A histidine stands out on the target strand that this minibinder meets. In the starting model its backbone pairs with a binder strand, while its ring touches a binder tyrosine and hydrogen-bonds to a binder glutamate. It belongs to a putative nickel-responsive regulator from Archaea, of which the sequence below may be one domain. All structures and outcomes here are predictions, untested by experiment.

Target: MTIVSMSLDPHTLRKLEEVVKKRGYPSRSEAFREALRDFIDEAEWEKESGASMLILSALVDKESTRTDLAVIQHRFEEIRTMLHTHIDDANCLEIFVAEGPSGRLKEFVQALRRVKGVKAIKFISTIRNV

Starting binder, 86 residues: NRNENLTYADILEVALAAAEDFLRRVKREAEEGKRGRYEFYLMVRRKGEIIFEKPARSDRPSDEFIRAIEESIAFVRRELAKARRQ

This is the structural model for those sequences.
Amino acid sequence: MTIVSMSLDPHTLRKLEEVVKKRGYPSRSEAFREALRDFIDEAEWEKESGASMLILSALVDKESTRTDLAVIQHRFEEIRTMLHTHIDDANCLEIFVAEGPSGRLKEFVQALRRVKGVKAIKFISTIRNV
Amino acid sequence: NRNENLTYADILEVALAAAEDFLRRVKREAEEGKRGRYEFYLMVRRKGEIIFEKPARSDRPSDEFIRAIEESIAFVRRELAKARRQ
């Protein structure tokens, strides 16, 4: 095991500590490892050039995103399923399942990130190794 | 080597699980008398073609809104059964 040190601004550190407590992580180190794993996995997927599968969830503003998401749906045939549901008075959940060349899926994620009203994106991606 | 990274059945299972969870919540909120903006949309595409599309909106968890979700679930279940039978 390697020990790494880093500096964080006080506001980020306080927010991290709140997340550790709220989510019940056994330590700050465990929370960091999970966050870094997610970051690294996304970066490694971005370098892949083969066929991929993507399951993506997005938290979106209930009123501002509908037209832009419809444009994305028509632009990307790789989207095999799209589900839109409300979560609460301010937010909707979008679930996309997509399959195709990694380059196209990367374009899809980038296009989605640019949509005004998209508050958060989480996704799981895989390279089908067959 | 396999040629597929995602099967039609896999897509349907994700859609089914999400829609069923949402339906349970909407029914619960209907029993609680909740009001607000309710939105639902499901699209399924196969070989580049949209084969199902169901939009719904309401100001409450109305019977019509619930029915739209139920119809979507029924579609997904029928397609999943076909995909599994081969």

The histidine is target H84. Around it, target residues R80 to H86 pair with the binder's first strand, while the binder's first helix lies across the neighboring surface, including target V97. Every swap is made in the binder, and each round builds on, and is compared with, the best design so far.

## Round 1: R25W and M43E

Together, R25W and M43E are computed to be strongly unfavorable. Beforehand, R25 in the helix hydrogen-bonds to the backbone of target H86 and I87, and M43 in the strand rests against target Q73 while pairing with target M82. The variant cannot be placed reliably on the target, so its contacts are unknown and neither swap can be singled out.

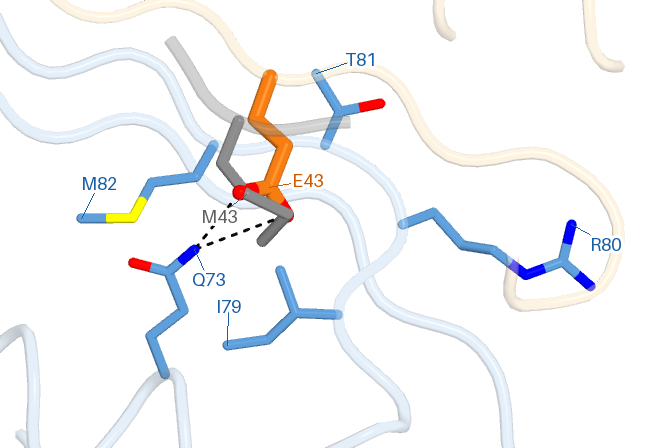
M43E near target Q73 and I79 to M82, with the old side chain gray, the new one orange and target residues blue. Throughout, dashed lines are the polar contacts of just the one model drawn; the discussion ignores those that don't recur across predictions.

## Round 2: V14I and M43E

Combining V14I with M43E is also computed to be strongly unfavorable. Helix residue V14 originally touches target V97, but again no dependable arrangement emerges for the variant. Suspicion falls on the shared glutamate, although it is not tested alone. The starting design stays.

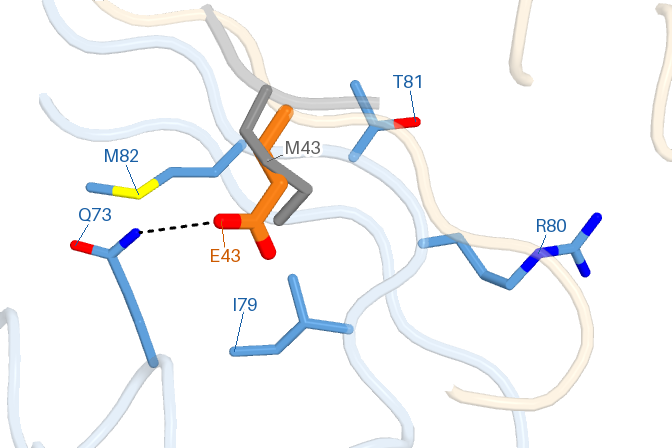
M43E beside target Q73, I79, R80, T81 and M82.

## Round 3: I11Y

I11Y is computed to be strongly favorable and is carried forward. Isoleucine at this helix position contacts target R80 and V97. Tyrosine spreads over target M53, L54, I55 and V97 and hydrogen-bonds to target T126, suggesting that its ring and hydroxyl suit a nonpolar patch with a polar rim. Nearby, binder Y8 gains contacts with target M53, R80 and T81, while binder L6 leaves M53.

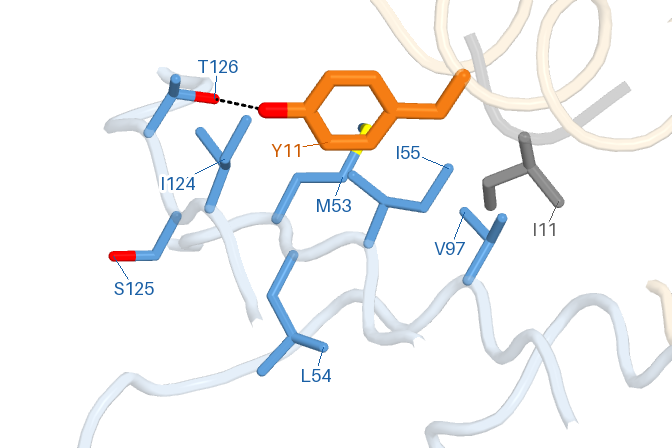
I11Y among target M53, L54, I55, V97 and T126, with the old binder superimposed on the new pose.

## Round 4: N3R and R25S

The computed effect of N3R with R25S is neutral, and neither is kept. Loop position 3 only grazes target T126 with either side chain. S25 gives up the arginine's bonds to the backbone of target H86 and I87, so these appear dispensable, at least alongside N3R.

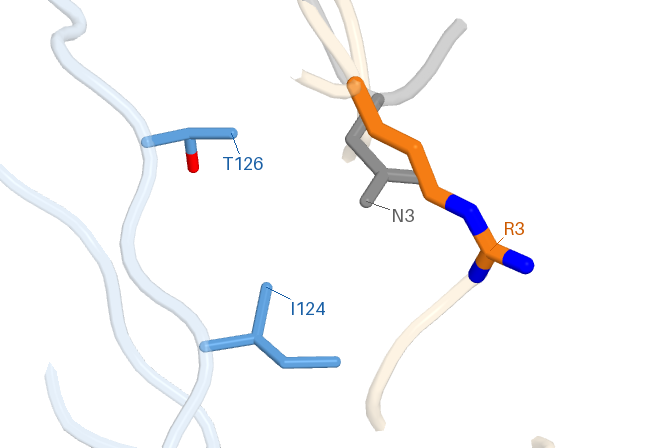
N3R near target I124 and T126.

## Round 5: R25N

R25N alone is computed to be unfavorable. The shorter asparagine loses the hold on target H86 and I87, and binder Y11 loses its hydrogen bond to target T126. Since serine also surrenders the arginine's contacts, that loss alone does not explain the result.

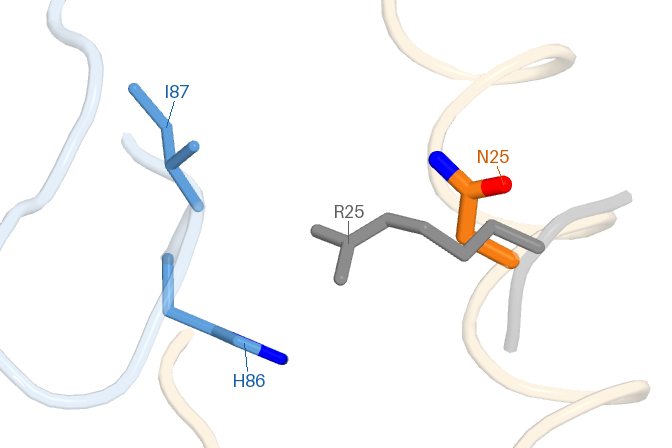
R25N beside target H86 and I87.

## Round 6: Y41I and M43Y

The strand swaps Y41I and M43Y are computed to be unfavorable by a wide margin. Both positions keep their backbone pairing, with target H84 and M82 respectively, but both lose target Q73, including the hydrogen bond from Y41. Strand pairing alone therefore seems insufficient, though the cost cannot be divided between the swaps.

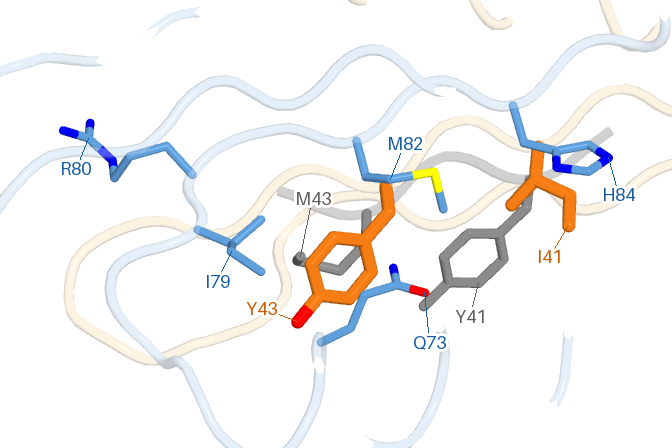
Y41I and M43Y with target Q73, M82 and H84.

## Round 7: E39H

For E39H, the computed outcome is unfavorable. In the best design so far, this strand glutamate touches target K62, forms a salt bridge with target R66 and hydrogen-bonds to target H84. Histidine makes only glancing contacts, and binder R45 also loses bonds to the backbone of target Q73 and F76. The ring plausibly gives up useful interactions without replacing them.

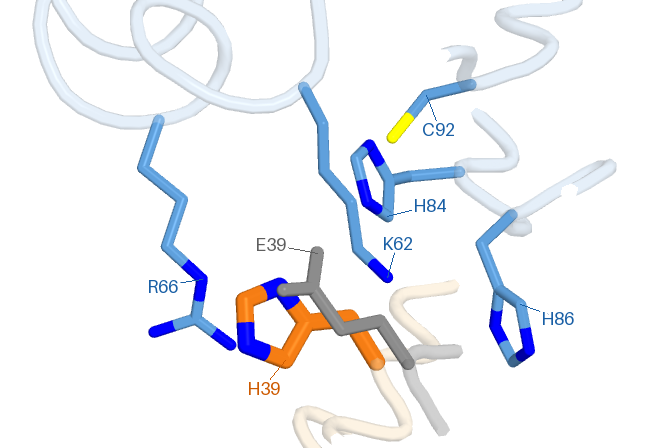
E39H among target K62, R66, H84 and H86.

## Round 8: A15I

A15I is computed to be favorable and joins Y11 in the best design so far. Alanine scarcely reaches target T81 and L83 from the helix, whereas isoleucine settles against both, as well as target I95 and V97. The larger branched side chain probably fills spare room over this mostly nonpolar surface, outweighing the contact lost between binder A19 and target L83.

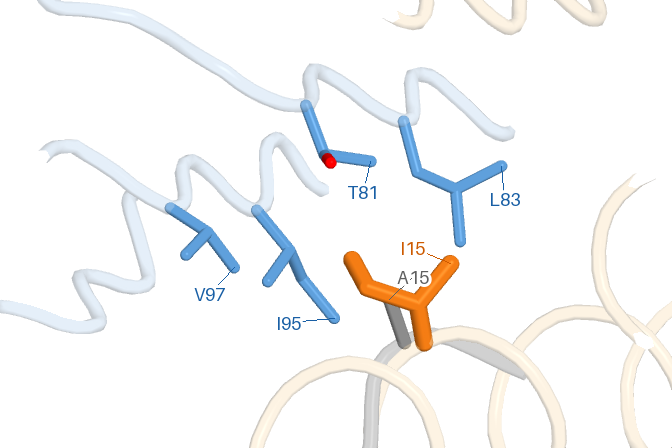
A15I facing target T81, L83, I95 and V97.

## Round 9: F22I and M43E

F22I paired with M43E is computed to be strongly unfavorable. In the helix, I22 retains the phenylalanine's contact with target T85 but loses target H86. E43 still pairs with target M82 but leaves target Q73, which also loses its hydrogen bond from binder Y41. A carboxylate may be costly where methionine is partly shielded from water, although F22I may share the blame.

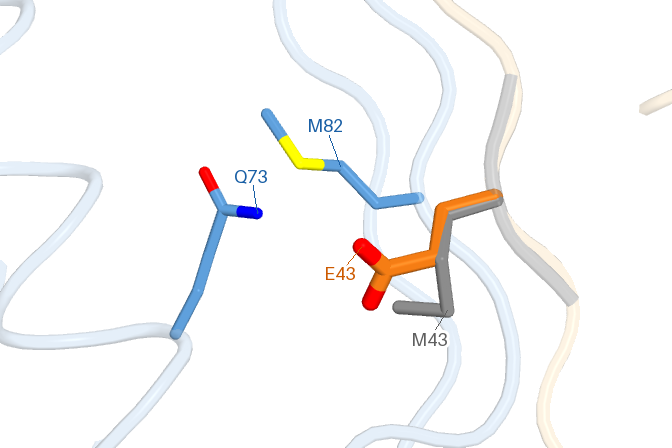
M43E near target Q73 and M82, with the old binder superimposed on the new pose.

## Round 10: F22L

On its own, F22L is computed to be unfavorable. Leucine touches target T85 and H86 just as phenylalanine does, while binder F40 loses contact with T85. A disturbance of neighboring packing is possible, but the contacts at position 22 offer no explanation.

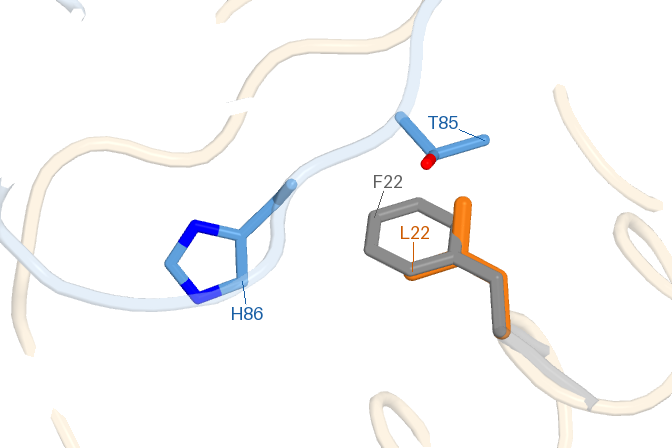
F22L beside target T85 and H86, with the old binder superimposed on the new pose.

## Round 11: Y38D and F40Q

The computation finds Y38D with F40Q strongly unfavorable. The original strand residues cover target H86 through Y38, and target L83 and T85 through F40. No trustworthy complex is predicted for the variant. Replacing both rings with polar groups may strip away packing or unsettle the binder's own strand.

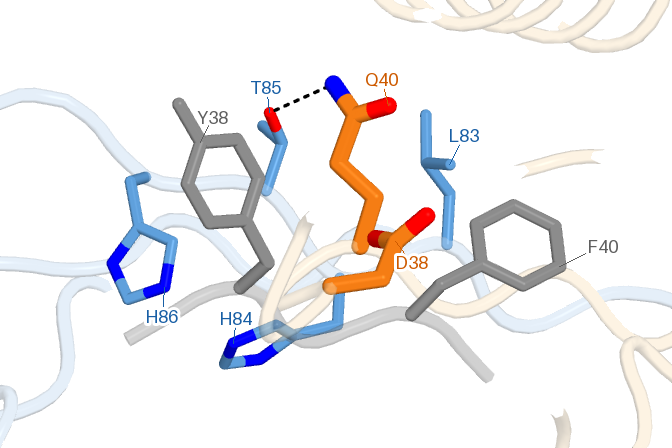
Y38D and F40Q along target L83 to H86.

## Round 12: E39L

E39L is computed to be neutral and is not retained. Leucine loses the hydrogen bond to target H84, but leans on target K62 and preserves backbone pairing with target H86. Set beside E39H, this suggests that staying seated against the target matters more here than carrying a negative charge.

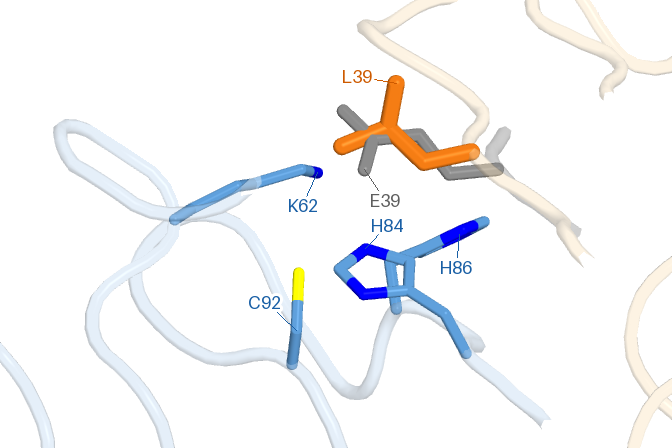
E39L among target K62, H84, H86 and C92.

## Round 13: Y11G and R46D

Y11G and R46D together are computed to be favorable, and both are carried forward with I15. Glycine abandons nearly all the tyrosine's contacts, but binder loop residue L6 now lies against target M53, I55 and I124. Removing the ring may make room for leucine to cover part of the same patch.

In the strand, R46 has no lasting target contact, while D46 just brushes target R80. The charge reversal could suit that positive neighbor, but neither swap is isolated.

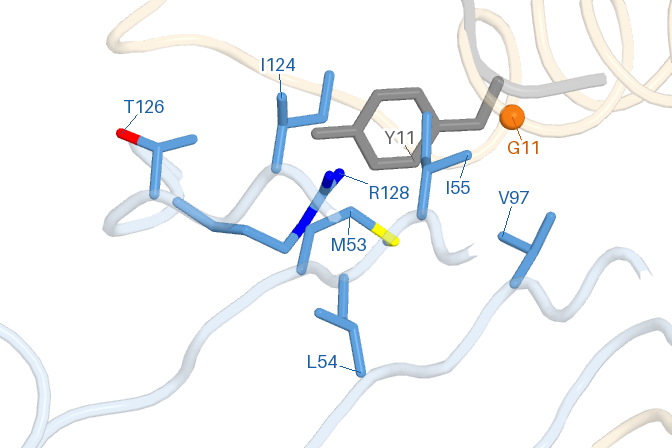
Y11G near target M53, I55, V97 and I124.

## Round 14: Y8W

With Y8W, the computed outcome is essentially unchanged, so tyrosine stays. Both rings reach from the helix to target R80 and V97. Tryptophan exchanges the hydrogen bond to target T81 for packing against it, apparently an even trade once nearby adjustments are included.

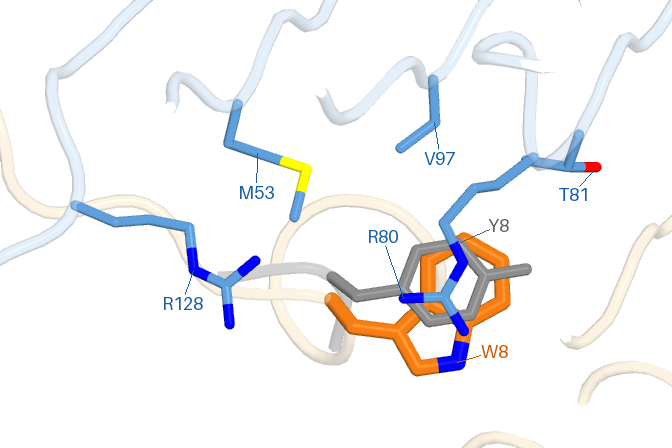
Y8W beside target R80, T81 and V97.

## Round 15: M43F and I50P

M43F with I50P is computed to be neutral, and the pair is set aside. Phenylalanine preserves the contact with target Q73 and the pairing with target M82. Position 50, in the binder's second strand, loses only a faint touch on Q73. Binder D46 gains a salt bridge with target R80, without net benefit to the design.

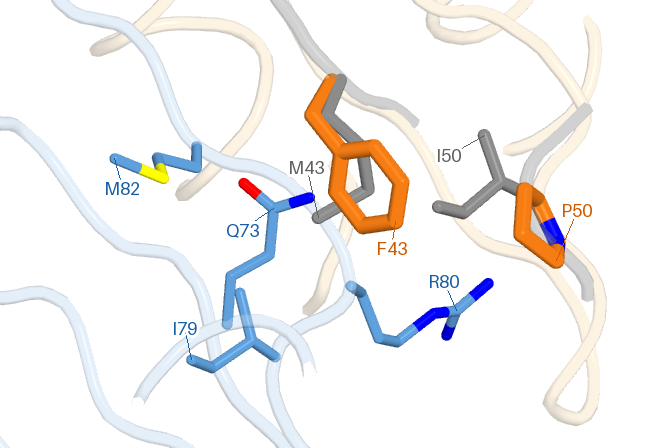
M43F and I50P near target Q73, I79, R80 and M82.

## Round 16: M43F

Taken alone, M43F is likewise computed to be neutral, and methionine stays. The backbone pairing holds, but the ring now meets target I79 and M82 instead of Q73, and binder Y41 also loses Q73. The new nonpolar packing may offset those losses.

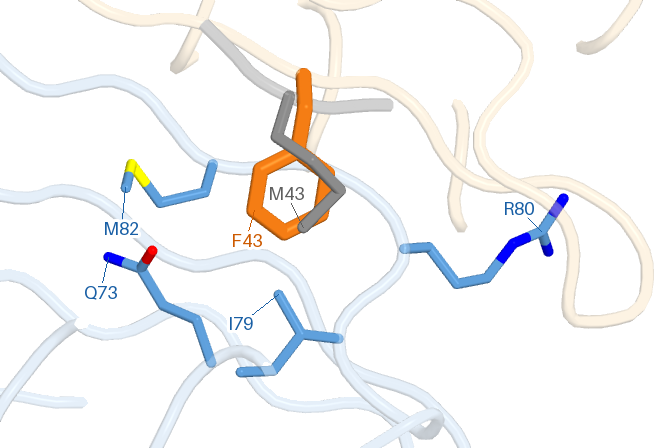
M43F with target Q73, I79, R80 and M82.

## Round 17: F22S

F22S makes no appreciable computed difference and is not kept. Serine gives up the ring's packing against target H86, but still touches target T85 and hydrogen-bonds to it and to the H86 backbone. Binder E29 and K34 gain polar links to target H86 and D89 respectively, while binder R25 loses its bond to H86. Polar gains may supply a compensation that leucine cannot, though F22L is tested in an earlier design.

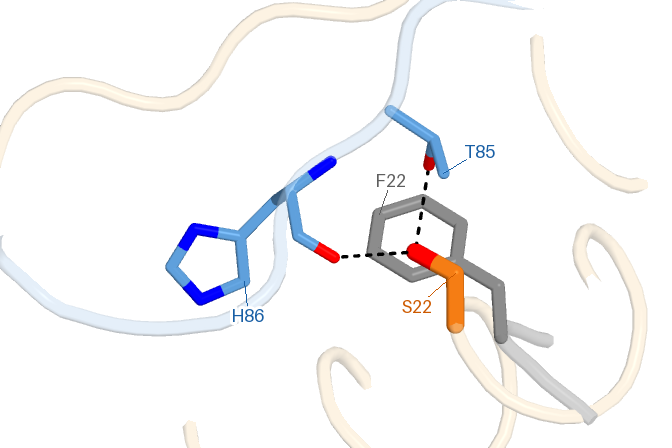
F22S beside target T85 and H86.

## Round 18: F22Y

F22Y is computed to be neutral, leaving phenylalanine in place. Tyrosine keeps the contacts with target T85 and H86 and adds a hydrogen bond to H86, as does binder R25. Such bonds may do little more than replace bonds to water.

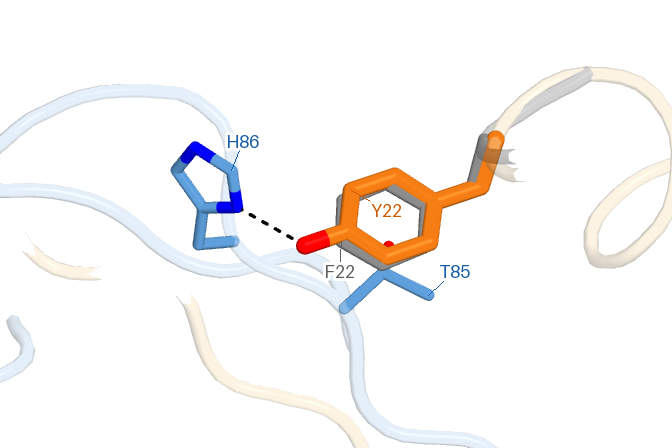
F22Y beside target T85 and H86.

## The resulting design

The best design overall comes from round 13. It differs from the start by I11G, A15I and R46D, and its confidently predicted interface is computed to be far more favorable.

Final binder: NRNENLTYADGLEVILAAAEDFLRRVKREAEEGKRGRYEFYLMVRDKGEIIFEKPARSDRPSDEFIRAIEESIAFVRRELAKARRQ

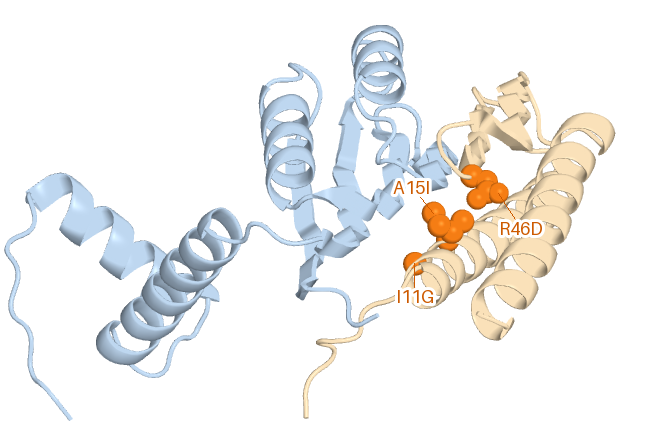
The whole final complex, with the target pale blue, the binder pale orange and side chains that differ from the start as orange spheres.

The predictions favor a binder strand whose positions 39, 41, 43 and 45 pair with target H86, H84, M82 and R80, supported by side-chain packing. Aromatic residues at 38, 40 and 41 are worth keeping, although the evidence comes from paired swaps. Position 43 accepts methionine or phenylalanine, while every variant with glutamate there fares much worse. Position 39 accepts glutamate or leucine, with histidine disfavored.

On the binder helix, the predictions favor isoleucine at 15 against target L83, I95 and V97. They also favor covering target M53 and I55, either with Y11 or, better, with L6 in the presence of G11 and D46. Position 22 tolerates phenylalanine, tyrosine or a hydrogen-bonding serine, whereas leucine there and asparagine in place of R25 are best avoided.